Side-chain swaps in a minibinder against a DUF3108 protein

The target was a DUF3108 domain-containing protein from Halomonadaceae.

Target sequence: MSSLRVLHVVLITSLLAGASASASAAQGLPEPTPFTAHYQLQISGWPNARVEHRLSQHGEQWQSDMRAAIAVARGNERSRFRVNADGVRPSAYSSGYSLLGIGGDYRLGSSELSSLPDRQAALFDLSRRSAVPGNCEGQEATPCELRFVDHKGERETLRYRVLERGQVESPAGTFDAVSVETWDPETPERLLVFDFHPDLPGLLLGVDYHRDGERRSRLTLNALETATP

Starting minibinder: MTLEEKIKKALETGSKEDMIEALISGFKEFPDFLEAWEFNVDEDELEKLLKILKVDGEEIVEENLDDLLKFFKELLK

A model of the two together, with the target as the first chain:
Amino acid sequence: MSSLRVLHVVLITSLLAGASASASAAQGLPEPTPFTAHYQLQISGWPNARVEHRLSQHGEQWQSDMRAAIAVARGNERSRFRVNADGVRPSAYSSGYSLLGIGGDYRLGSSELSSLPDRQAALFDLSRRSAVPGNCEGQEATPCELRFVDHKGERETLRYRVLERGQVESPAGTFDAVSVETWDPETPERLLVFDFHPDLPGLLLGVDYHRDGERRSRLTLNALETATP
Amino acid sequence: MTLEEKIKKALETGSKEDMIEALISGFKEFPDFLEAWEFNVDEDELEKLLKILKVDGEEIVEENLDDLLKFFKELLK
Repeated sequence: MSSLRVLHVVLITSLLAGASASASAAQGLPEPTPFTAHYQLQISGWPNARVEHRLSQHGEQWQSDMRAAIAVARGNERSRFRVNADGVRPSAYSSGYSLLGIGGDYRLGSSELSSLPDRQAALFDLSRRSAVPGNCEGQEATPCELRFVDHKGERETLRYRVLERGQVESPAGTFDAVSVETWDPETPERLLVFDFHPDLPGLLLGVDYHRDGERRSRLTLNALETATP
Repeated sequence: MTLEEKIKKALETGSKEDMIEALISGFKEFPDFLEAWEFNVDEDELEKLLKILKVDGEEIVEENLDDLLKFFKELLK
């Protein structure tokens, strides 16, 4: 059966290979839509933080802003990028933090972002790619790689798998979700599980952080504001 | 002494030394805070903060007193 089907498929596949490749290439990633999301971050042993994430459009560029605050600490990140049919093209990144009045600021421009996106743009890109069924799905799949630069411009690689497609409940409602696990192979005891909205690229429905098999923090979506009600 | 007990002591005494001790213990003993802040703060920068707290902690506490009191009270809830 395999030999005859392979020979038959090879002849038909010559004609269909173009169609299959075209069909795969023609399946577009979901288009971004502006949003503002409000979260609570629960951290074991610490007060809850408020987190705000905003995706906005500025001409042909998109801007992703994330802000977090706890009483003694504040953090923010901003990324600007263009969105293509098959990915993102980063242009600028900045972040800042203050801890007890002591802080740092980081900026990346076109030279630092010339080959890899910053971590905000990479997270956006992951959410878009994960919305479309493909490779890296399930516990038995070879993990995919997510490559980016950190806030200092240093190269990072994470592994990821799409765990499941289902629904999540939150204070902001019940949503369809794509659950994606990510980890650094050098620190496999640390695991992030993202729940992405399949139709709103960049939108986190929730995030769980695990260490040694125990959840240590959880990001929960409390409110979502979109341009279209 | 647990982190909760150190925070209660700091709030009861009002002393800057007790507040510094509670902060050092919290940042050092609960790496989940570090991991939650991986988006903005790396371990080298946190290590510098801990050293600064040991040397200049009284001034840092004084300049951030209102925020620290809110933080400690929230931790005890």

Every structure and binding effect described here came from computation, and none was measured.

The first variant, W37F+E38L+F39Y+E62D, ranked lower than the starting design. In the binder's central loop, Trp37 had rested against the target's Ala68, Ile70 and Ala73 through Gly75, while binder residues 38 and 39 made backbone hydrogen bonds to target Arg119. The variant had no reliable placement on the target, so a poorer fit of the smaller ring at 37 was only one possible cause.

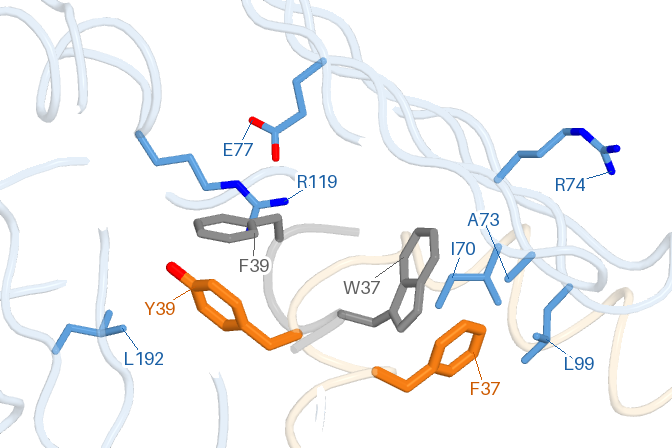
F39Y and W37F overlaid on the earlier pose, with old side chains gray, new ones orange and target residues, including Ile70, Arg74 and Arg119, blue. Here and below, any dashes link polar atoms that lie close in one sampled model; the text goes by what most predictions agree on, which may be fewer bonds.

G26D+E35D+I52L ranked far lower, with no dependable binding geometry. The binder's Glu35, in helix 3, had formed salt bridges with target Arg190 and Arg211 and a hydrogen bond with Tyr209. Aspartate keeps the charge but is a carbon shorter and may have fallen short of these partners, though the other swaps could also have mattered.

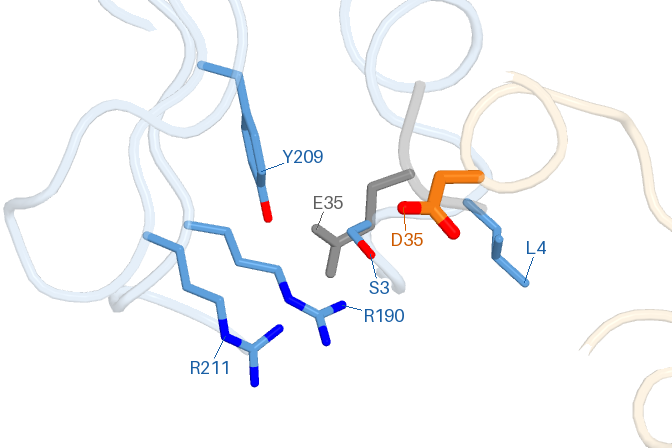
E35D with target Arg190, Tyr209 and Arg211.

D32E+E35S+N40L+D67F was computed to be unfavorable. The binder's Asp32 had paired with target Arg216, and its Asn40 had lain against target Tyr97. Serine at 35 removed a charge facing the target's arginines, a plausible cost, but the modelled complex was too uncertain to confirm it.

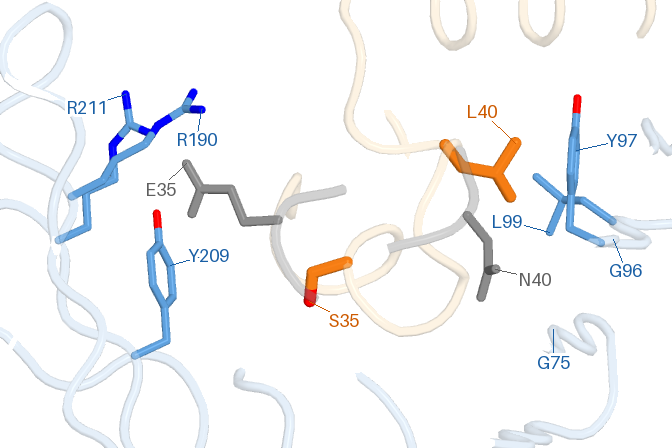
N40L and E35S overlaid on the earlier pose, with target Tyr97, Arg190 and Arg211.

With D32W+W37I+D42Y+E45Y, the design ranked far lower. Aromatic rings replaced three binder acids: Asp32 and Asp42, which had formed salt bridges with target Arg216 and Lys152, and Glu45, which had hydrogen-bonded to target Tyr97 and Tyr106. No convincing complex emerged, perhaps because those charges and the broad Trp37 ring went at once.

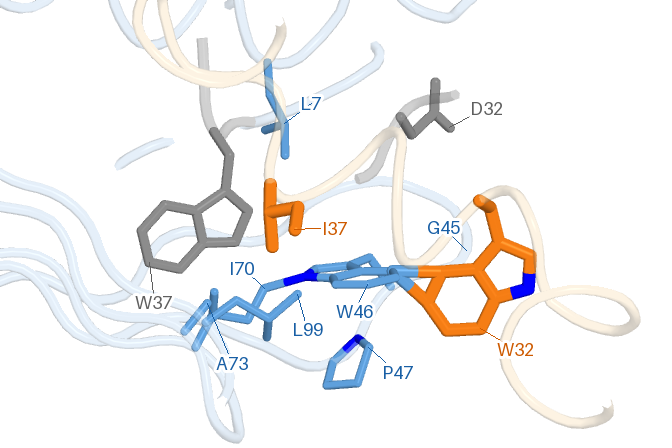
W37I and D32W with target Trp46, Ile70 and Ala73.

F33V+E45F+I60Q+N64G ranked lower. Binder Phe33 had covered target Trp46 and Ile70, and binder Asn64 had touched target Leu100. Valine offers less surface, phenylalanine cannot reproduce the hydrogen bonds of Glu45, and glycine tends to loosen helices. Any of these might explain why the variant could not be placed securely.

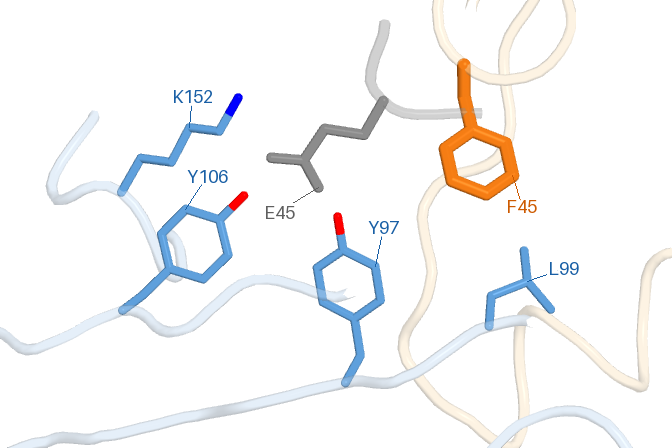
E45F overlaid on the earlier pose, with target Tyr97, Tyr106 and Lys152.

F30R+W37Y+L49Y ranked higher and became the working design. The binder shifted, and its Tyr37 lay among target Ile43, Trp46, Pro47, Ala49 and Ile70, hydrogen-bonding to the Pro47 backbone. In helix 4, binder Tyr49 kept leucine's contacts with target Leu99 and Ile102 and added a hydrogen bond to the Leu99 backbone. Binder Arg30 stayed against target Trp46. The new bonds may have helped offset the lost salt bridge from binder Asp32 to target Arg216, but no swap could be credited alone.

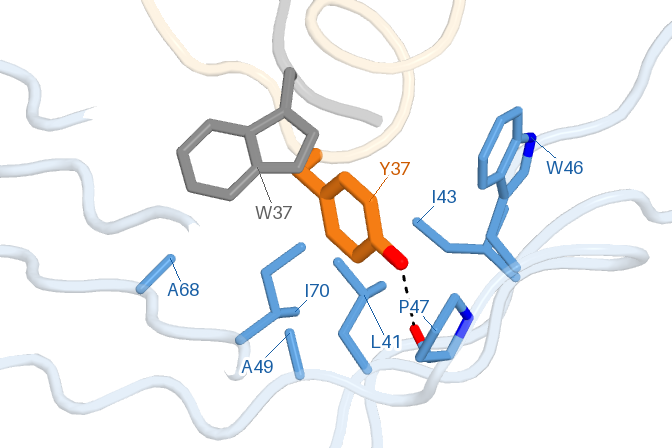
W37Y with target Ile43, Trp46, Pro47 and Ile70.

On its own, N40M was computed to be unfavorable. The binder's loop residue Asn40 had been hydrogen-bonding to target Ser95 and Arg119. Methionine has no amide to serve these polar partners, which probably contributed to the lack of a well-defined complex.

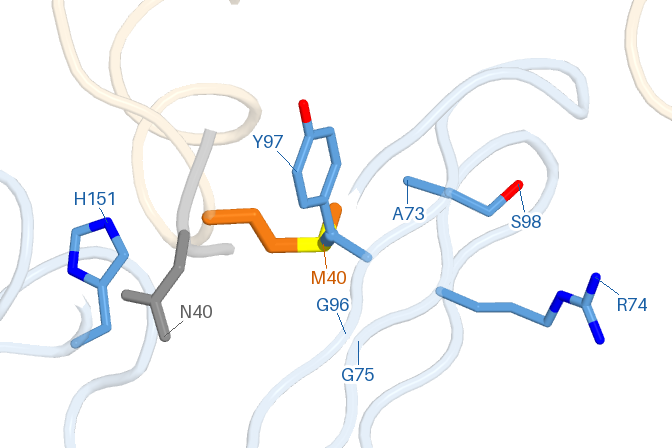
N40M with target Arg74, Tyr97 and His151.

R30N+P31T+N40G ranked below the working design. Binder Asn30 gained a hydrogen bond to target Trp46, and position 31 made no lasting contact before or after. Binder Gly40 had just a backbone hydrogen bond to target His151 in place of the asparagine's network. The binder also moved, taking its Tyr37 off target Ile43 and Trp46, so the cause was hard to isolate.

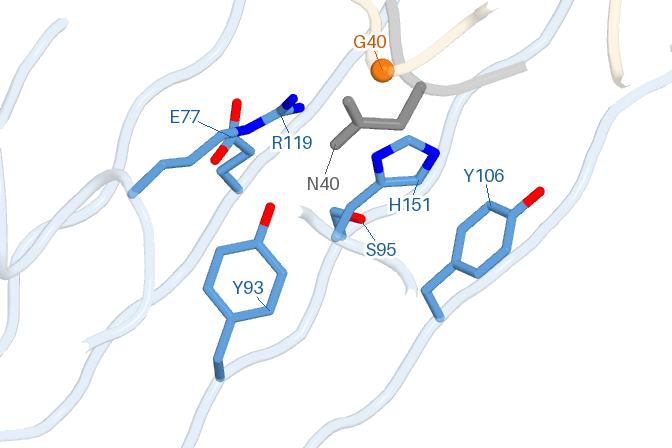
N40G with target Ser95, Arg119 and His151.

The single swap L23V ranked far lower, leaving no trustworthy pose. Leu23, in the binder's helix 2, had leaned on target Leu100, a modest contact for so large an effect. Valine is shorter and less suited to helices, so it may have disturbed the binder's own packing.

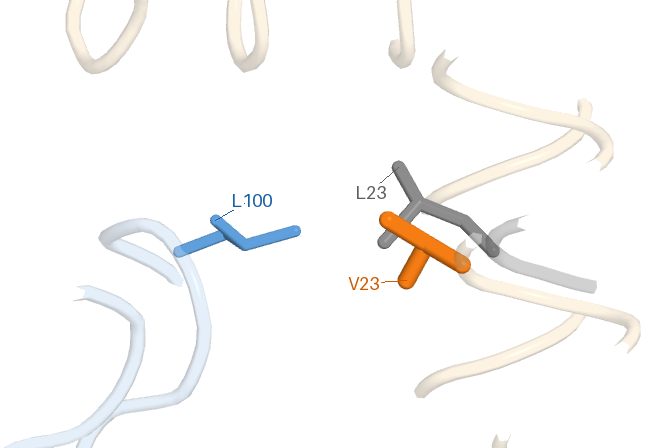
L23V with target Leu100.

Y37L+N40G+Y49F ranked about level with the working design and was not kept. In a shifted pose, binder Leu37 met target Leu41, binder Phe49 lay across target Leu99, Leu100 and Ile102, and the salt bridge from binder Asp32 to target Arg216 returned. These contacts may have balanced the hydrogen bonds given up with Asn40 and both tyrosines.

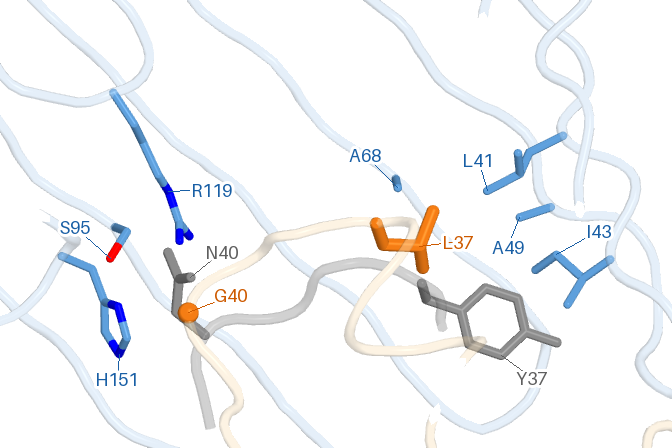
N40G and Y37L with target Leu41, Arg119 and His151.

R30M+L34E+F71I was computed to be strongly unfavorable. Binder Phe71, in helix 4, had sat against target Pro47, Ile70 and Val72, while binder Leu34 only grazed target Leu99. Losing the ring at 71 or putting a charge at a hydrophobic position in helix 3 could have hurt, but there was no reliable structure to tell which.

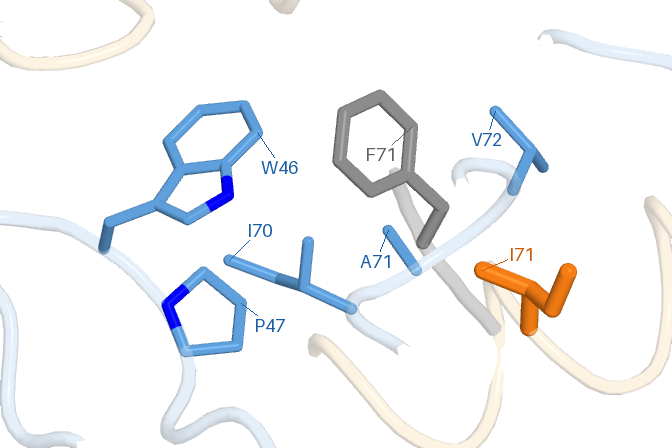
F71I with target Pro47, Ile70 and Val72.

G26Q alone ranked far higher and was carried forward. Glycine in the binder's helix 2 had made no stable contact, whereas glutamine reached the backbone of target Gly45 with a hydrogen bond and lay against Trp46. As the binder resettled, its Phe27 and the backbone of its Arg30 also engaged target Trp46, and its Tyr37 left that ring. Glutamine probably helped by combining reach with a neutral polar tip, and it may have steadied the helix too.

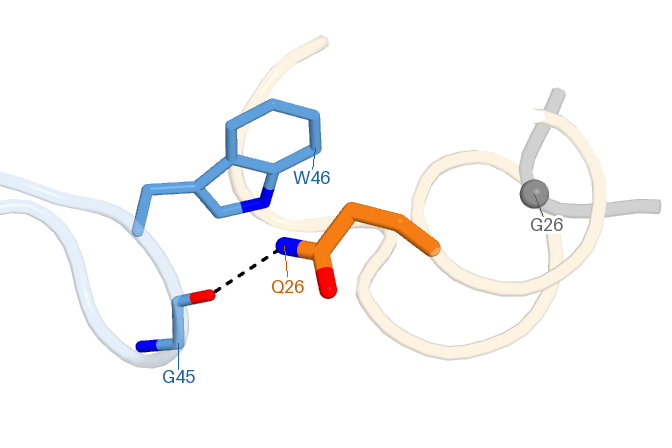
G26Q with target Gly45 and Trp46.

Y37W+Y49F+V55E+L68V was computed to be favorable, and all four swaps entered the working design. Binder Tyr37 had been left with only a backbone hydrogen bond to target Arg119. Tryptophan kept it and nestled among target Met66, Leu123, Leu192, Phe194 and Leu204, a hydrophobic pocket suited to a large ring and distinct from its site in the starting design. Binder Phe49 traded a hydrogen bond for contact with target Leu100, which binder Val68 also touched, while Glu55 stayed off the interface. Filling the pocket was a likely contributor, though it was not tested separately.

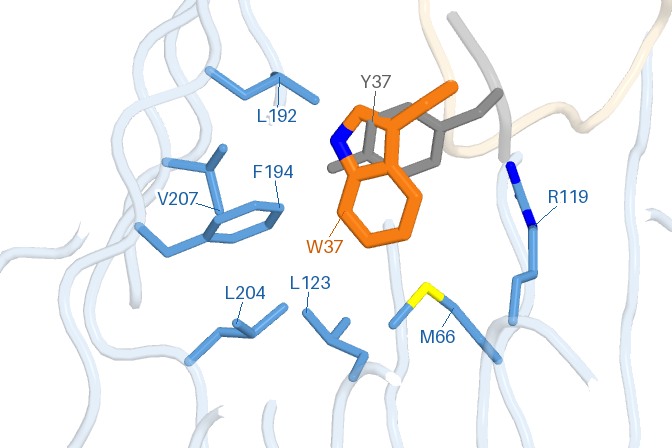
Y37W with target Met66, Leu123, Leu192, Phe194 and Leu204.

F39P ranked lower. The binder's Phe39 had spread over target Ala49, Ala68, Ala69, Ile70, Ala73 and Arg74, and proline held none of these contacts. Nearby, binder Trp37 lost its hold on target Arg119 and Leu123, suggesting that proline's rigid backbone also distorted the loop.

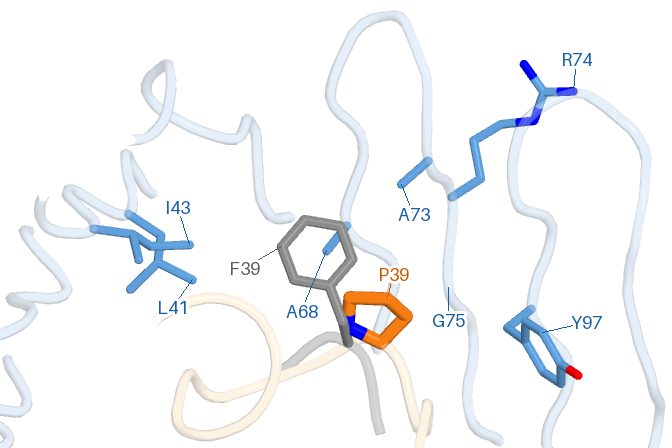
F39P with target Ala68, Ala73 and Arg74.

The combination F39Y+F49M+N64G+E74Y ranked far lower and gave no credible arrangement of the two chains. It added a hydroxyl to the binder's ring at 39, which had faced a mostly nonpolar surface, and removed its ring at 49. It also replaced binder Asn64, which had hydrogen-bonded to the backbone of target Leu100, and binder Glu74, which had touched target Pro47. The cost may have been shared.

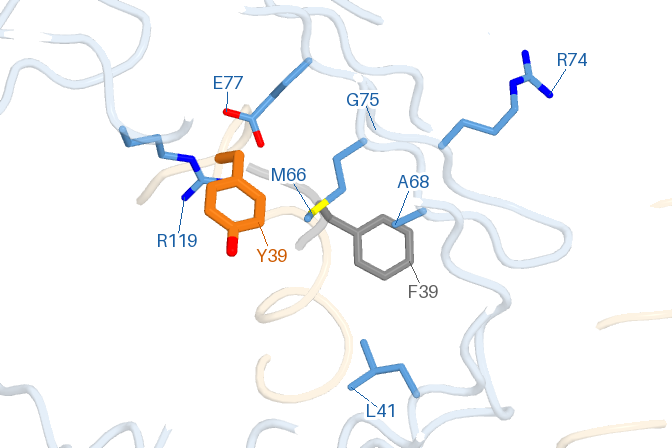
F39Y overlaid on the earlier pose, with target Ala68, Arg74 and Glu77.

R30K+D42N+F71I was computed to be unfavorable. Binder Lys30 preserved arginine's contacts with target Trp46, but neutral Asn42 lost both the salt bridge to target Lys152 and the contact with His151. Binder Ile71 kept target Pro47 and Val72 without reaching Trp46. The pose changed as well, drawing binder Trp37 off target Met66, so several losses may have added up.

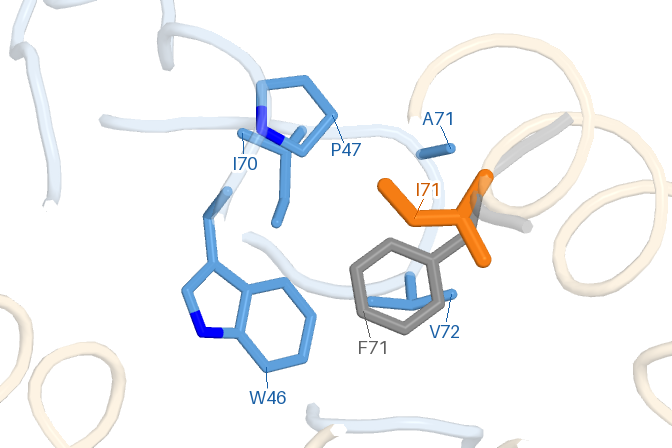
F71I with target Trp46, Pro47 and Val72.

E45N left the ranking essentially unchanged, and the working design kept its glutamate. In helix 4, binder Asn45 gave up the salt bridge to target Lys152 but hydrogen-bonded to target Tyr97 and Tyr106. A polar group able to engage the tyrosines was apparently enough here, even without a charge.

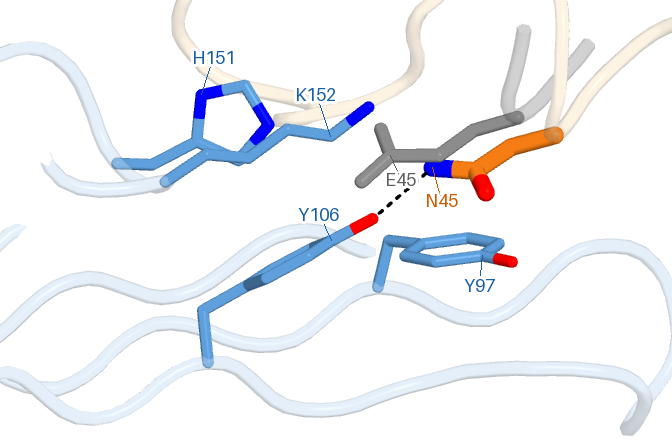
E45N with target Tyr97, Tyr106, His151 and Lys152.

The variant carrying F33E ranked lower. Phe33, in the binder's helix 3, had fitted against target Trp46, Ala73 and Leu99. Glutamate turned instead to target Ile43 and Arg216, while binder Asp32 lost its own salt bridge to that arginine. The swap seemed to sacrifice hydrophobic packing merely to exchange one acidic partner for another.

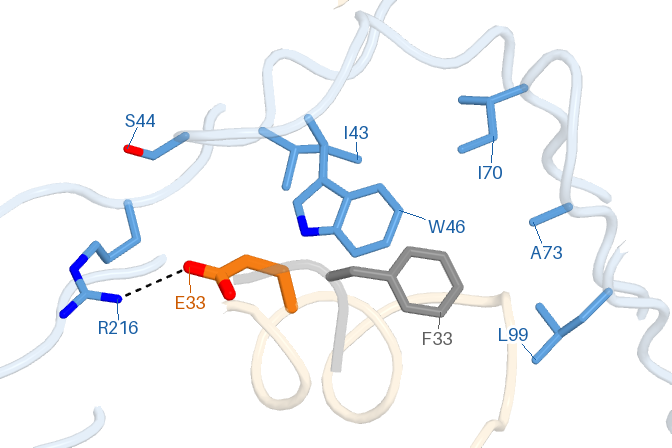
F33E with target Ile43, Trp46, Leu99 and Arg216.

The best design overall carried G26Q+F30R+L49F+V55E+L68V, with position 37 back at tryptophan. It ranked far higher than the start, and its interface was predicted with confidence.

Its sequence: MTLEEKIKKALETGSKEDMIEALISQFKERPDFLEAWEFNVDEDELEKFLKILKEDGEEIVEENLDDVLKFFKELLK

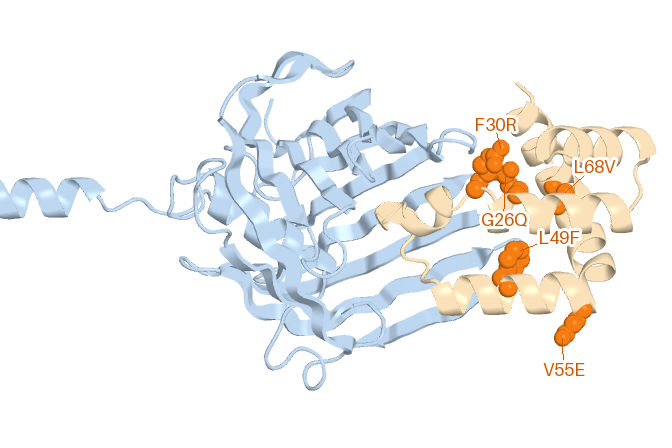
The whole final complex, with the target pale blue, the binder pale orange and side chains that differ from the start as orange spheres.

The predictions favored a binder that surrounded target Trp46, using glutamine at binder position 26, the clearest single gain, alongside phenylalanines at 27, 33 and 71. In the binder's loop, they favored tryptophan at 37 for the hydrophobic pocket, phenylalanine at 39 across the target's strands and a hydrogen-bonding asparagine at 40. Leucine at binder position 23 and an aromatic ring at 49 suited the target's patch of Leu99, Leu100 and Ile102. Binder acids at 32, 35 and 42 matched the target's arginines and Lys152, although each was changed only alongside other swaps, while position 45 accepted a neutral amide.

The swaps most clearly disfavored were valine at binder position 23, an acid at 33, proline at 39 and methionine at 40. More broadly, the predictions favored keeping rings against the target's nonpolar surfaces and polar side chains where it offered them partners.